# Side-chain changes in a nanobody designed against HypA

Target, the hydrogenase maturation factor HypA (Terrabacteria group): MHEASIALALIDVAGDVLREHGAARASALTVRVGQWSSVVPEALAAAFPACAEGTPLAGARLSIERVPGVGECPQHGPVELEVWRGLRCPLCGAPTPRLLQGDELELDQLELDQLELENL

Starting nanobody: EVQLLESGGGLVQPGGSLRLSCAASGFSISSATMSWVRQAPGKGPEWVSGINPDGNYTYYADSVKGRFTISRDNSKNTLYLQMNSLRAEDTAVYYCAKKVEYPGGITYWYRGQGTLVTVSS

The two are predicted to dock like this:
Amino acid sequence: MHEASIALALIDVAGDVLREHGAARASALTVRVGQWSSVVPEALAAAFPACAEGTPLAGARLSIERVPGVGECPQHGPVELEVWRGLRCPLCGAPTPRLLQGDELELDQLELDQLELENL
Amino acid sequence: EVQLLESGGGLVQPGGSLRLSCAASGFSISSATMSWVRQAPGKGPEWVSGINPDGNYTYYADSVKGRFTISRDNSKNTLYLQMNSLRAEDTAVYYCAKKVEYPGGITYWYRGQGTLVTVSS
């Protein structure tokens, strides 16, 4: 998925969440992105400001929390994976085909601006 | 419109028990991934427990495993958290949450207003 398209989809979702909470706009957005997701965090962060213009997220700070991959090792149980080793236990090299976490693209938090009613 | 209403919180002594309820409306609880999340005073949110739509898989944070049990009653459209052997560190506002899935693999957790659990001597 192109990161600008992902940014637009996130802004749509955030807009829906804002409406459900009766909020006009947000000052910040936190997103959890798994290390095994296809989303490149730096590219998403670069695309977000332009995509947010003219939306309730205009000018909002984007924070991206990286979620480490955790695999299930037959010998060692849950183990944190290293991206350069792939889906393999870093202790013994056994395959860890079941990913317990690390593929997220999750809208985590919205910080709501207090609406300014006093304009110049 | 989706609504989640948590109840059953209160003051309890260490070693005690509470059962939290989450009344859901606007969707069928059996069609959604549901969870409990807690937030202790001055701390960030902590995931506690989850249940998949089929109810075949229940999940727990290590900190509560063996003491807490997630369940649901589809006929009442209600999610439960049975909390046993409560400790002071379990003091938090507990939120019921529904996983919302959007196109493009985007998710977020819609949560209710929460119910306060205080564990104190």

The site comprised a HypA helix and a neighboring strand, engaged by the nanobody's CDR3 loop (numbering is sequential along each chain). Binder Thr107 paired its backbone with target Leu105 and Leu107, while binder Ile106 sat among target Ala9, Leu10, Val13 and Leu105. Binder Tyr102 rested on target Val13, and binder Tyr108 lay against target Val17 and Leu107 and hydrogen-bonded to Glu20.

All structures and outcomes here were computed by prediction, not measured in an assay. Each variant was compared with the parent sequence, meaning the best design up to that point, and only improvements were carried forward.

## 1. Positions 102 and 108

With tryptophan in place of Tyr102 and leucine in place of Tyr108, the complex was predicted to form far less readily. Both tyrosines had touched the target helix, and the variant could not be placed reliably. Added bulk at 102 or the lost hydrogen bond at 108 may have contributed, but the mutations were not tested separately.

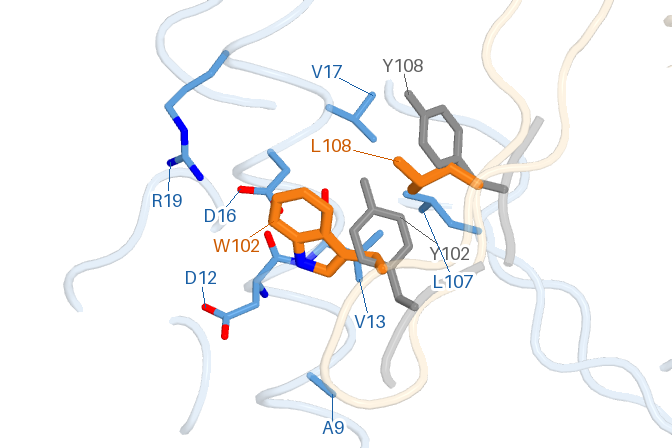
Trp102 and Leu108 overlaid on the parent pose near target Val13 and Val17, with old side chains gray, new ones orange and target residues blue. Throughout, dashed lines are the polar contacts of just the one model drawn; some don't hold up in repeat predictions, and the text doesn't count them.

## 2. Positions 53 and 104

The variant with alanine in place of Pro53 and leucine in place of Gly104 had higher predicted affinity and became the parent sequence. Position 53, in CDR2, made no stable target contact before or after. Gly104 had only grazed target Leu105, whereas leucine packed against Ile6 on the target helix. This hydrophobic contact was the likelier cause, although neither mutation was isolated.

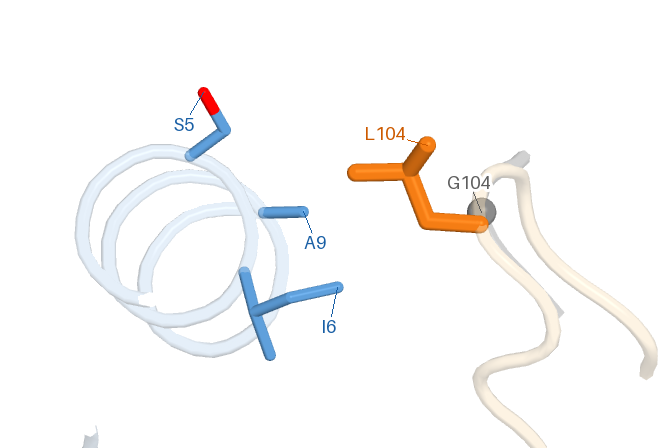
Leucine in place of Gly104, beside target Ser5, Ile6 and Ala9.

## 3. Position 104

The modeled complex suggested that valine in place of Leu104 loosened binding. Both residues touched target Ile6, so the contacts alone did not explain the loss. The shorter valine may have covered that surface less well.

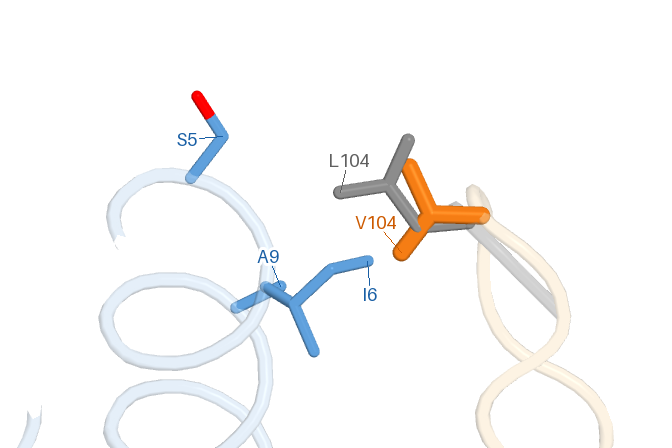
Valine in place of Leu104, beside target Ser5, Ile6 and Ala9.

## 4. Positions 59 and 107

Given glutamine in place of Tyr59 and valine in place of Thr107, the variant was expected to bind about as well as the parent sequence. Position 59, in CDR2, gave up a marginal contact with target Arg98. Valine, which resembles threonine in shape, kept the backbone pairing and touched target Glu106, while binder Tyr110 gained contact with target Glu20. Neither mutation was retained.

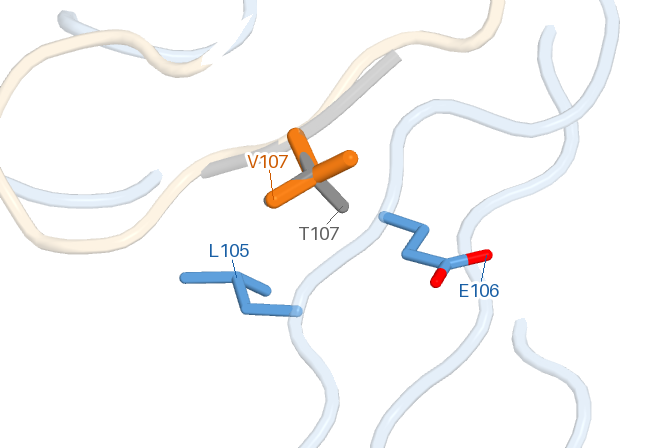
Valine in place of Thr107, beside target Leu105 and Glu106.

## 5. Position 104

Asparagine in place of Leu104 reduced predicted affinity. Packing against target Ile6 disappeared, leaving only glancing contacts with target Ala9 and Val13. A small polar amide was probably a poor match for this nonpolar face of the helix.

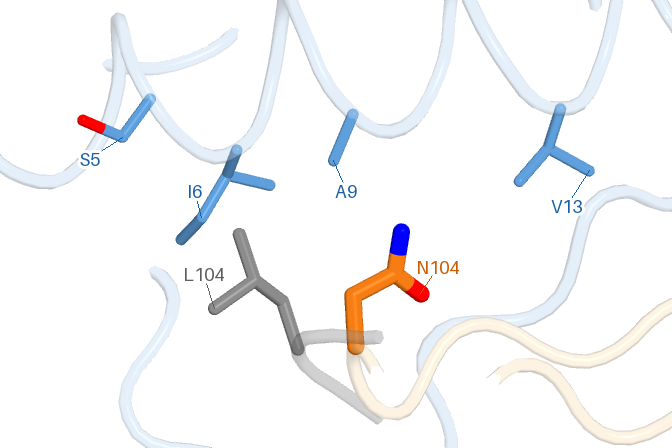
Asparagine in place of Leu104, with target Ile6, Ala9 and Val13.

## 6. Position 108

With asparagine in place of Tyr108, the complex was predicted to form about as readily as before. In the parent sequence, the tyrosine lay against target Val17 and Leu107 but no longer hydrogen-bonded to Glu20. Asparagine kept target Leu107 and exchanged Val17 for Leu120, while binder Ile106 lost contact with target Val13. The aromatic ring thus appeared dispensable, though tyrosine stayed in the parent sequence.

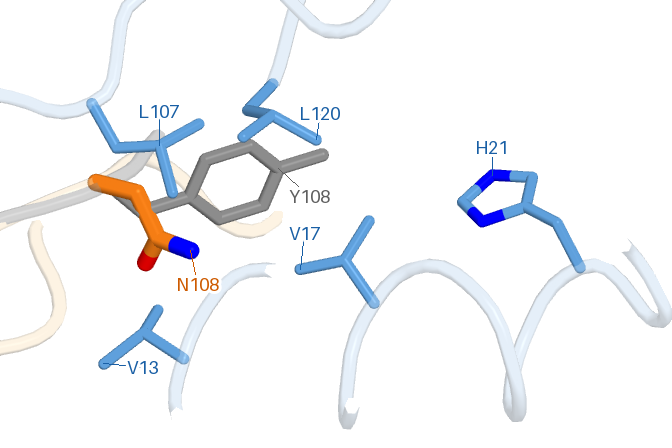
Asparagine in place of Tyr108, with target Val17, Leu107 and Leu120.

## 7. Position 107

The variant with methionine in place of Thr107 had lower predicted affinity than the parent sequence. It kept the backbone pairing and touched target Glu106, just as valine had, so contacts did not account for the difference. Threonine and valine both branch at the β-carbon, which favors an extended strand, and methionine may have supported that shape less well.

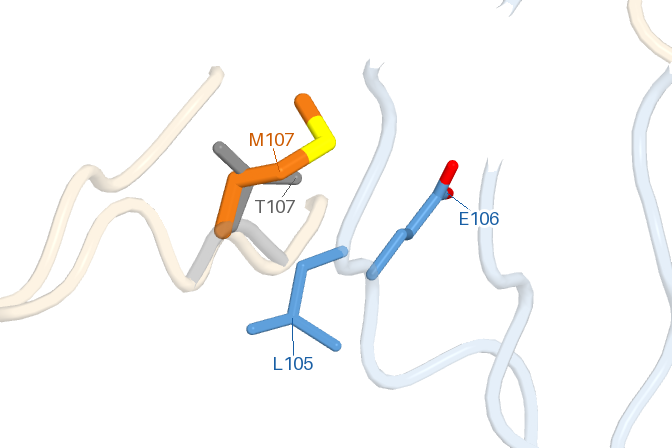
Methionine in place of Thr107, beside target Leu105 and Glu106.

## 8. Position 108

Modeling suggested that tryptophan in place of Tyr108 greatly loosened binding. Tyrosine had fitted against target Val17 and Leu107, but the variant had no dependable binding orientation. The larger, rigid indole may have been too bulky for the space between helix and strand.

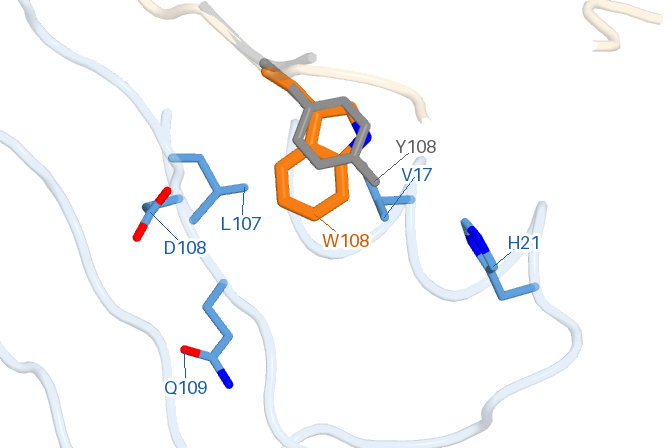
Tryptophan in place of Tyr108, with target Val17, His21 and Leu107.

## 9. Position 108

Given arginine in place of Tyr108, the variant was expected to surpass the parent sequence in binding, and the mutation was carried forward. Arginine lost the contact with target Leu107, kept Val17 and formed a salt bridge with Glu20. It plausibly suited this part of the helix by offering a flexible hydrocarbon stem to the valine and a positive tip to the glutamate.

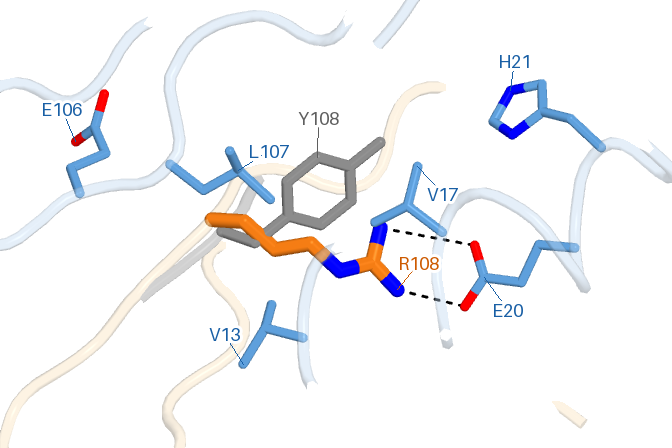
Arginine in place of Tyr108, with target Val17, Glu20 and Leu107.

## 10. Position 106

Tyrosine in place of Ile106 sharply reduced predicted affinity. Isoleucine had occupied the hydrophobic pocket formed by target Ala9, Leu10, Val13 and Leu105, and no well-defined complex emerged with tyrosine. The pocket probably could not accommodate a large ring with a polar hydroxyl.

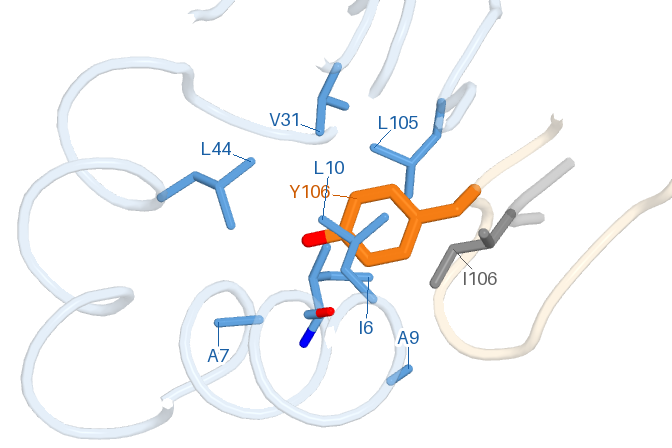
Tyrosine in place of Ile106, overlaid on the parent pose near target Ala9, Leu10 and Leu105.

## 11. Position 106

With leucine in place of Ile106, the complex was predicted to form about as readily as that of the parent sequence. Leucine touched the same pocket residues, consistent with a need for aliphatic side chains of this size. Elsewhere, binder Tyr102 gained a hydrogen bond to target Asp16, and binder Arg108 and Tyr110 reached target Val13 and Glu20, respectively. These additions brought no clear benefit, and isoleucine was kept.

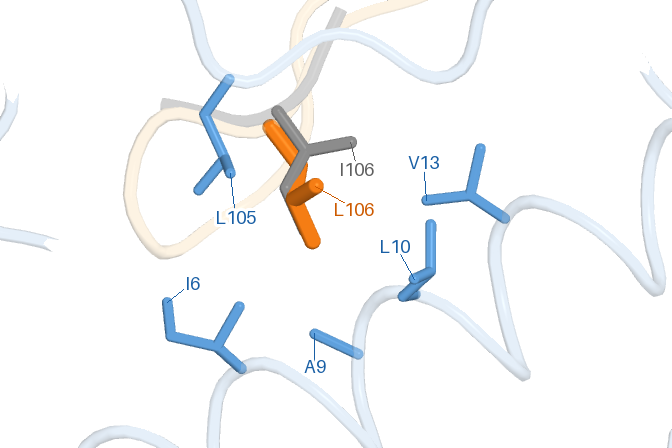
Leucine in place of Ile106, among target Ala9, Leu10, Val13 and Leu105.

## 12. Position 109

For the variant with tyrosine in place of Trp109, computed affinity was lower. This CDR3 tryptophan had hydrogen-bonded to Glu106 on the target strand, whereas tyrosine merely rested against it. The indole NH was presumably positioned for a bond that the tyrosine hydroxyl could not reproduce.

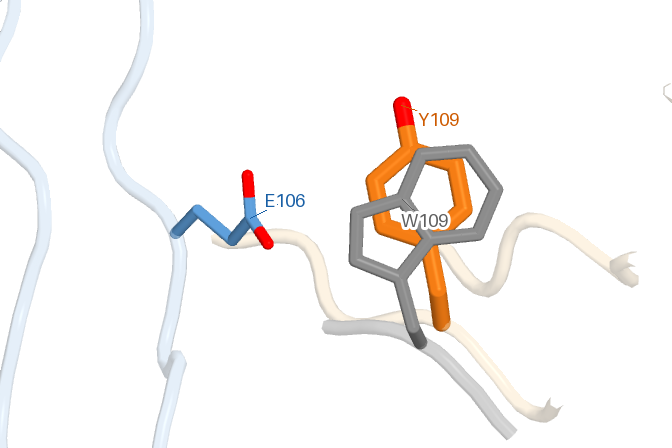
Tyrosine in place of Trp109, beside target Glu106.

## 13. Position 104

The modeled complex suggested that histidine in place of Leu104 left binding essentially unchanged. Histidine kept the contact with target Ile6 and added Ala9. In CDR2, binder Tyr57 gained a hydrogen bond to target Arg98, and binder Tyr59 met target Leu100. Because histidine matched leucine where valine and asparagine had not, size and reach may have mattered more than hydrophobicity alone. Leucine remained in the parent sequence.

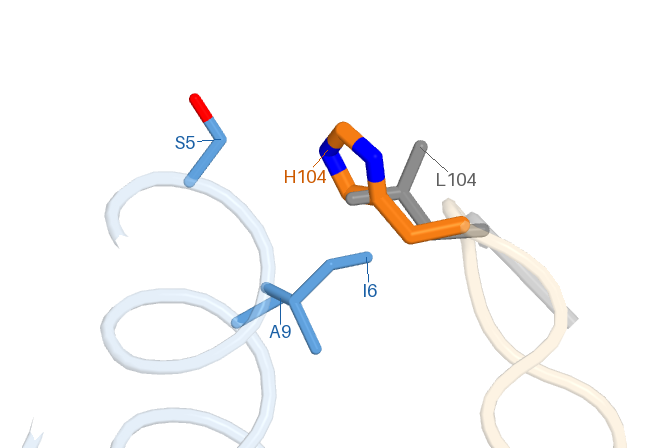
Histidine in place of Leu104, beside target Ser5, Ile6 and Ala9.

## 14. Position 105

Given arginine in place of Gly105, the variant was expected to roughly equal the parent sequence in binding. Like glycine, arginine only brushed target Leu105, and its charge found no partner. Binder Arg108 gained contact with target Val13 without evident benefit, and glycine was retained.

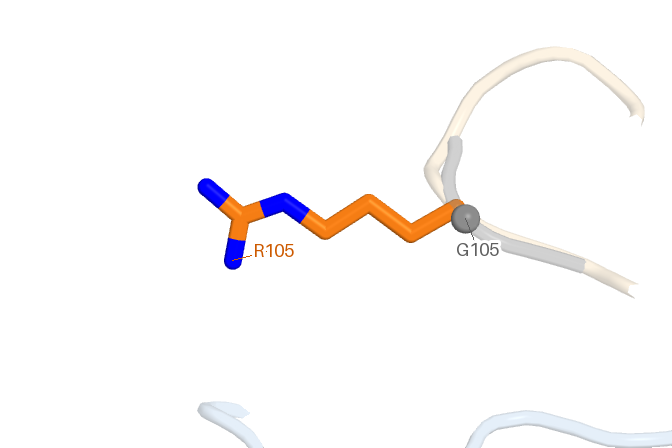
Arginine in place of Gly105, with no target residue near enough to be drawn.

## 15. Position 107

Leucine in place of Thr107 reduced predicted affinity. The backbone hydrogen bonds to the target strand persisted, and the new side chain touched target Glu106. The result echoed methionine and supported the inference that β-branching mattered more here than added packing.

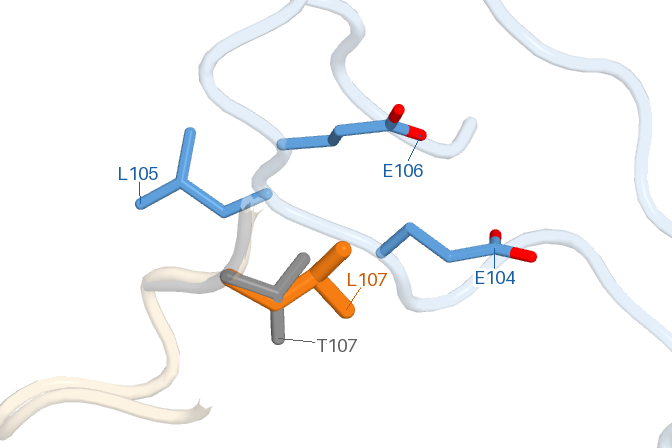
Leucine in place of binder Thr107, beside target Glu104, Leu105 and Glu106.

## 16. Positions 105 and 106

With tyrosine in place of Gly105 and methionine in place of Ile106, the complex was predicted to form far less readily. Glycine had skimmed target Leu105 and isoleucine had filled the pocket, but the variant's placement was too uncertain to assign contacts. Tyrosine may have distorted the loop, or methionine may have fitted the pocket poorly. Their effects could not be separated.

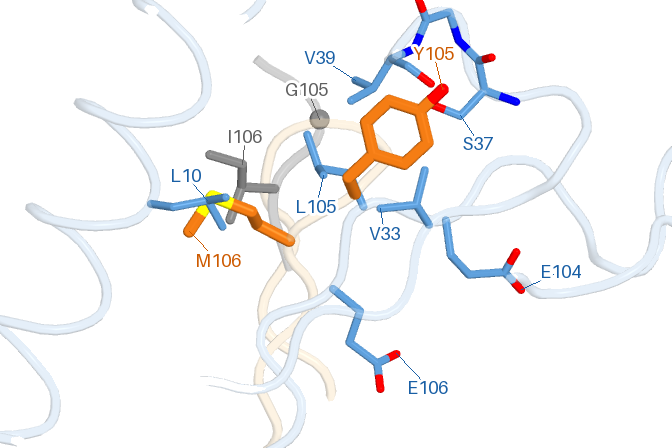
Tyr105 and Met106 overlaid on the parent pose near target Leu10, Val39 and Leu105.

## 17. Position 55

The variant with aspartate in place of Gly55 had higher predicted affinity and replaced the parent sequence. The CDR2 glycine had made no lasting target contact, whereas aspartate formed a salt bridge with Arg98 in a target loop. Binder Tyr59 also settled against target Leu100. The charge pair probably helped anchor CDR2 alongside the main CDR3 interface.

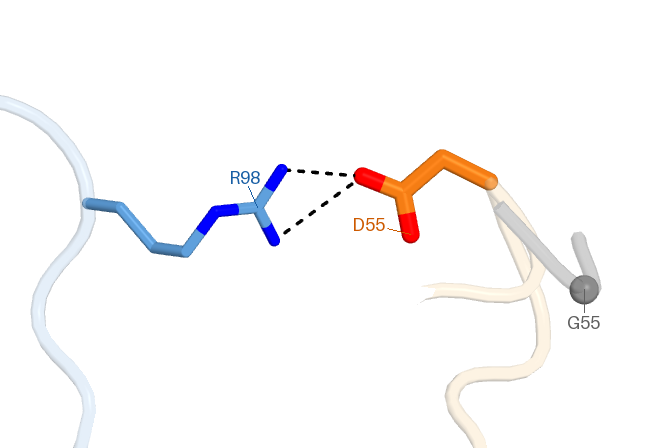
Aspartate in place of Gly55 beside target Arg98, with the previous binder overlaid on the new pose.

## Final design

The best design was variant 17, which carried Ala53, Asp55, Leu104 and Arg108: EVQLLESGGGLVQPGGSLRLSCAASGFSISSATMSWVRQAPGKGPEWVSGINADDNYTYYADSVKGRFTISRDNSKNTLYLQMNSLRAEDTAVYYCAKKVEYPLGITRWYRGQGTLVTVSS

It was predicted to bind far better than the starting nanobody, although confidence in its modeled interface was moderate.

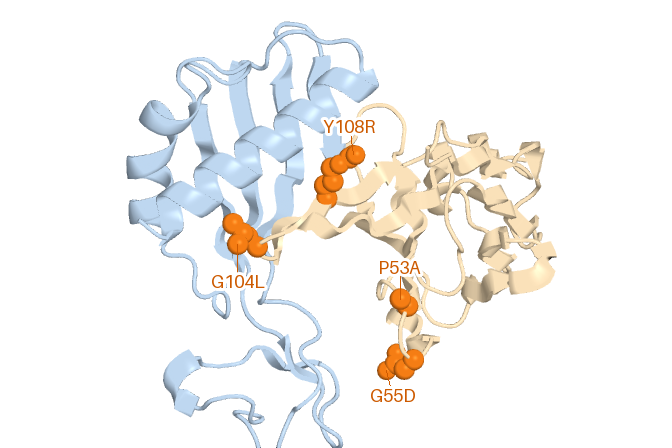
The final complex, with HypA pale blue, the nanobody pale orange and side chains that differ from the start as orange spheres.

## What the predictions favored against HypA

The predictions favored a CDR3 that paired with the target strand while covering the nonpolar face of the helix. At its center, binder position 106 called for isoleucine or leucine in the hydrophobic pocket. Position 107 did best with a β-branched residue: threonine, or apparently valine. Position 104 suited a side chain large enough to cover target Ile6, such as leucine or histidine. Binder Tyr102 stayed on target Val13 but was never varied alone.

Around this core, the predictions favored complementary polar groups: binder Arg108 for target Glu20, binder Asp55 for target Arg98, and binder Trp109 for target Glu106. In the final model, binder Tyr57 also lay against target Arg98 and hydrogen-bonded to Glu72, and binder Tyr59 covered target Leu100.

The predictions most strongly disfavored tyrosine at binder position 106, tryptophan at 108, and the pairs Trp102 with Leu108 and Tyr105 with Met106. They also disfavored valine or asparagine at 104, methionine or leucine at 107, and tyrosine at 109. Extra contacts alone were a poor guide, since several variants gained them with no rise in predicted affinity.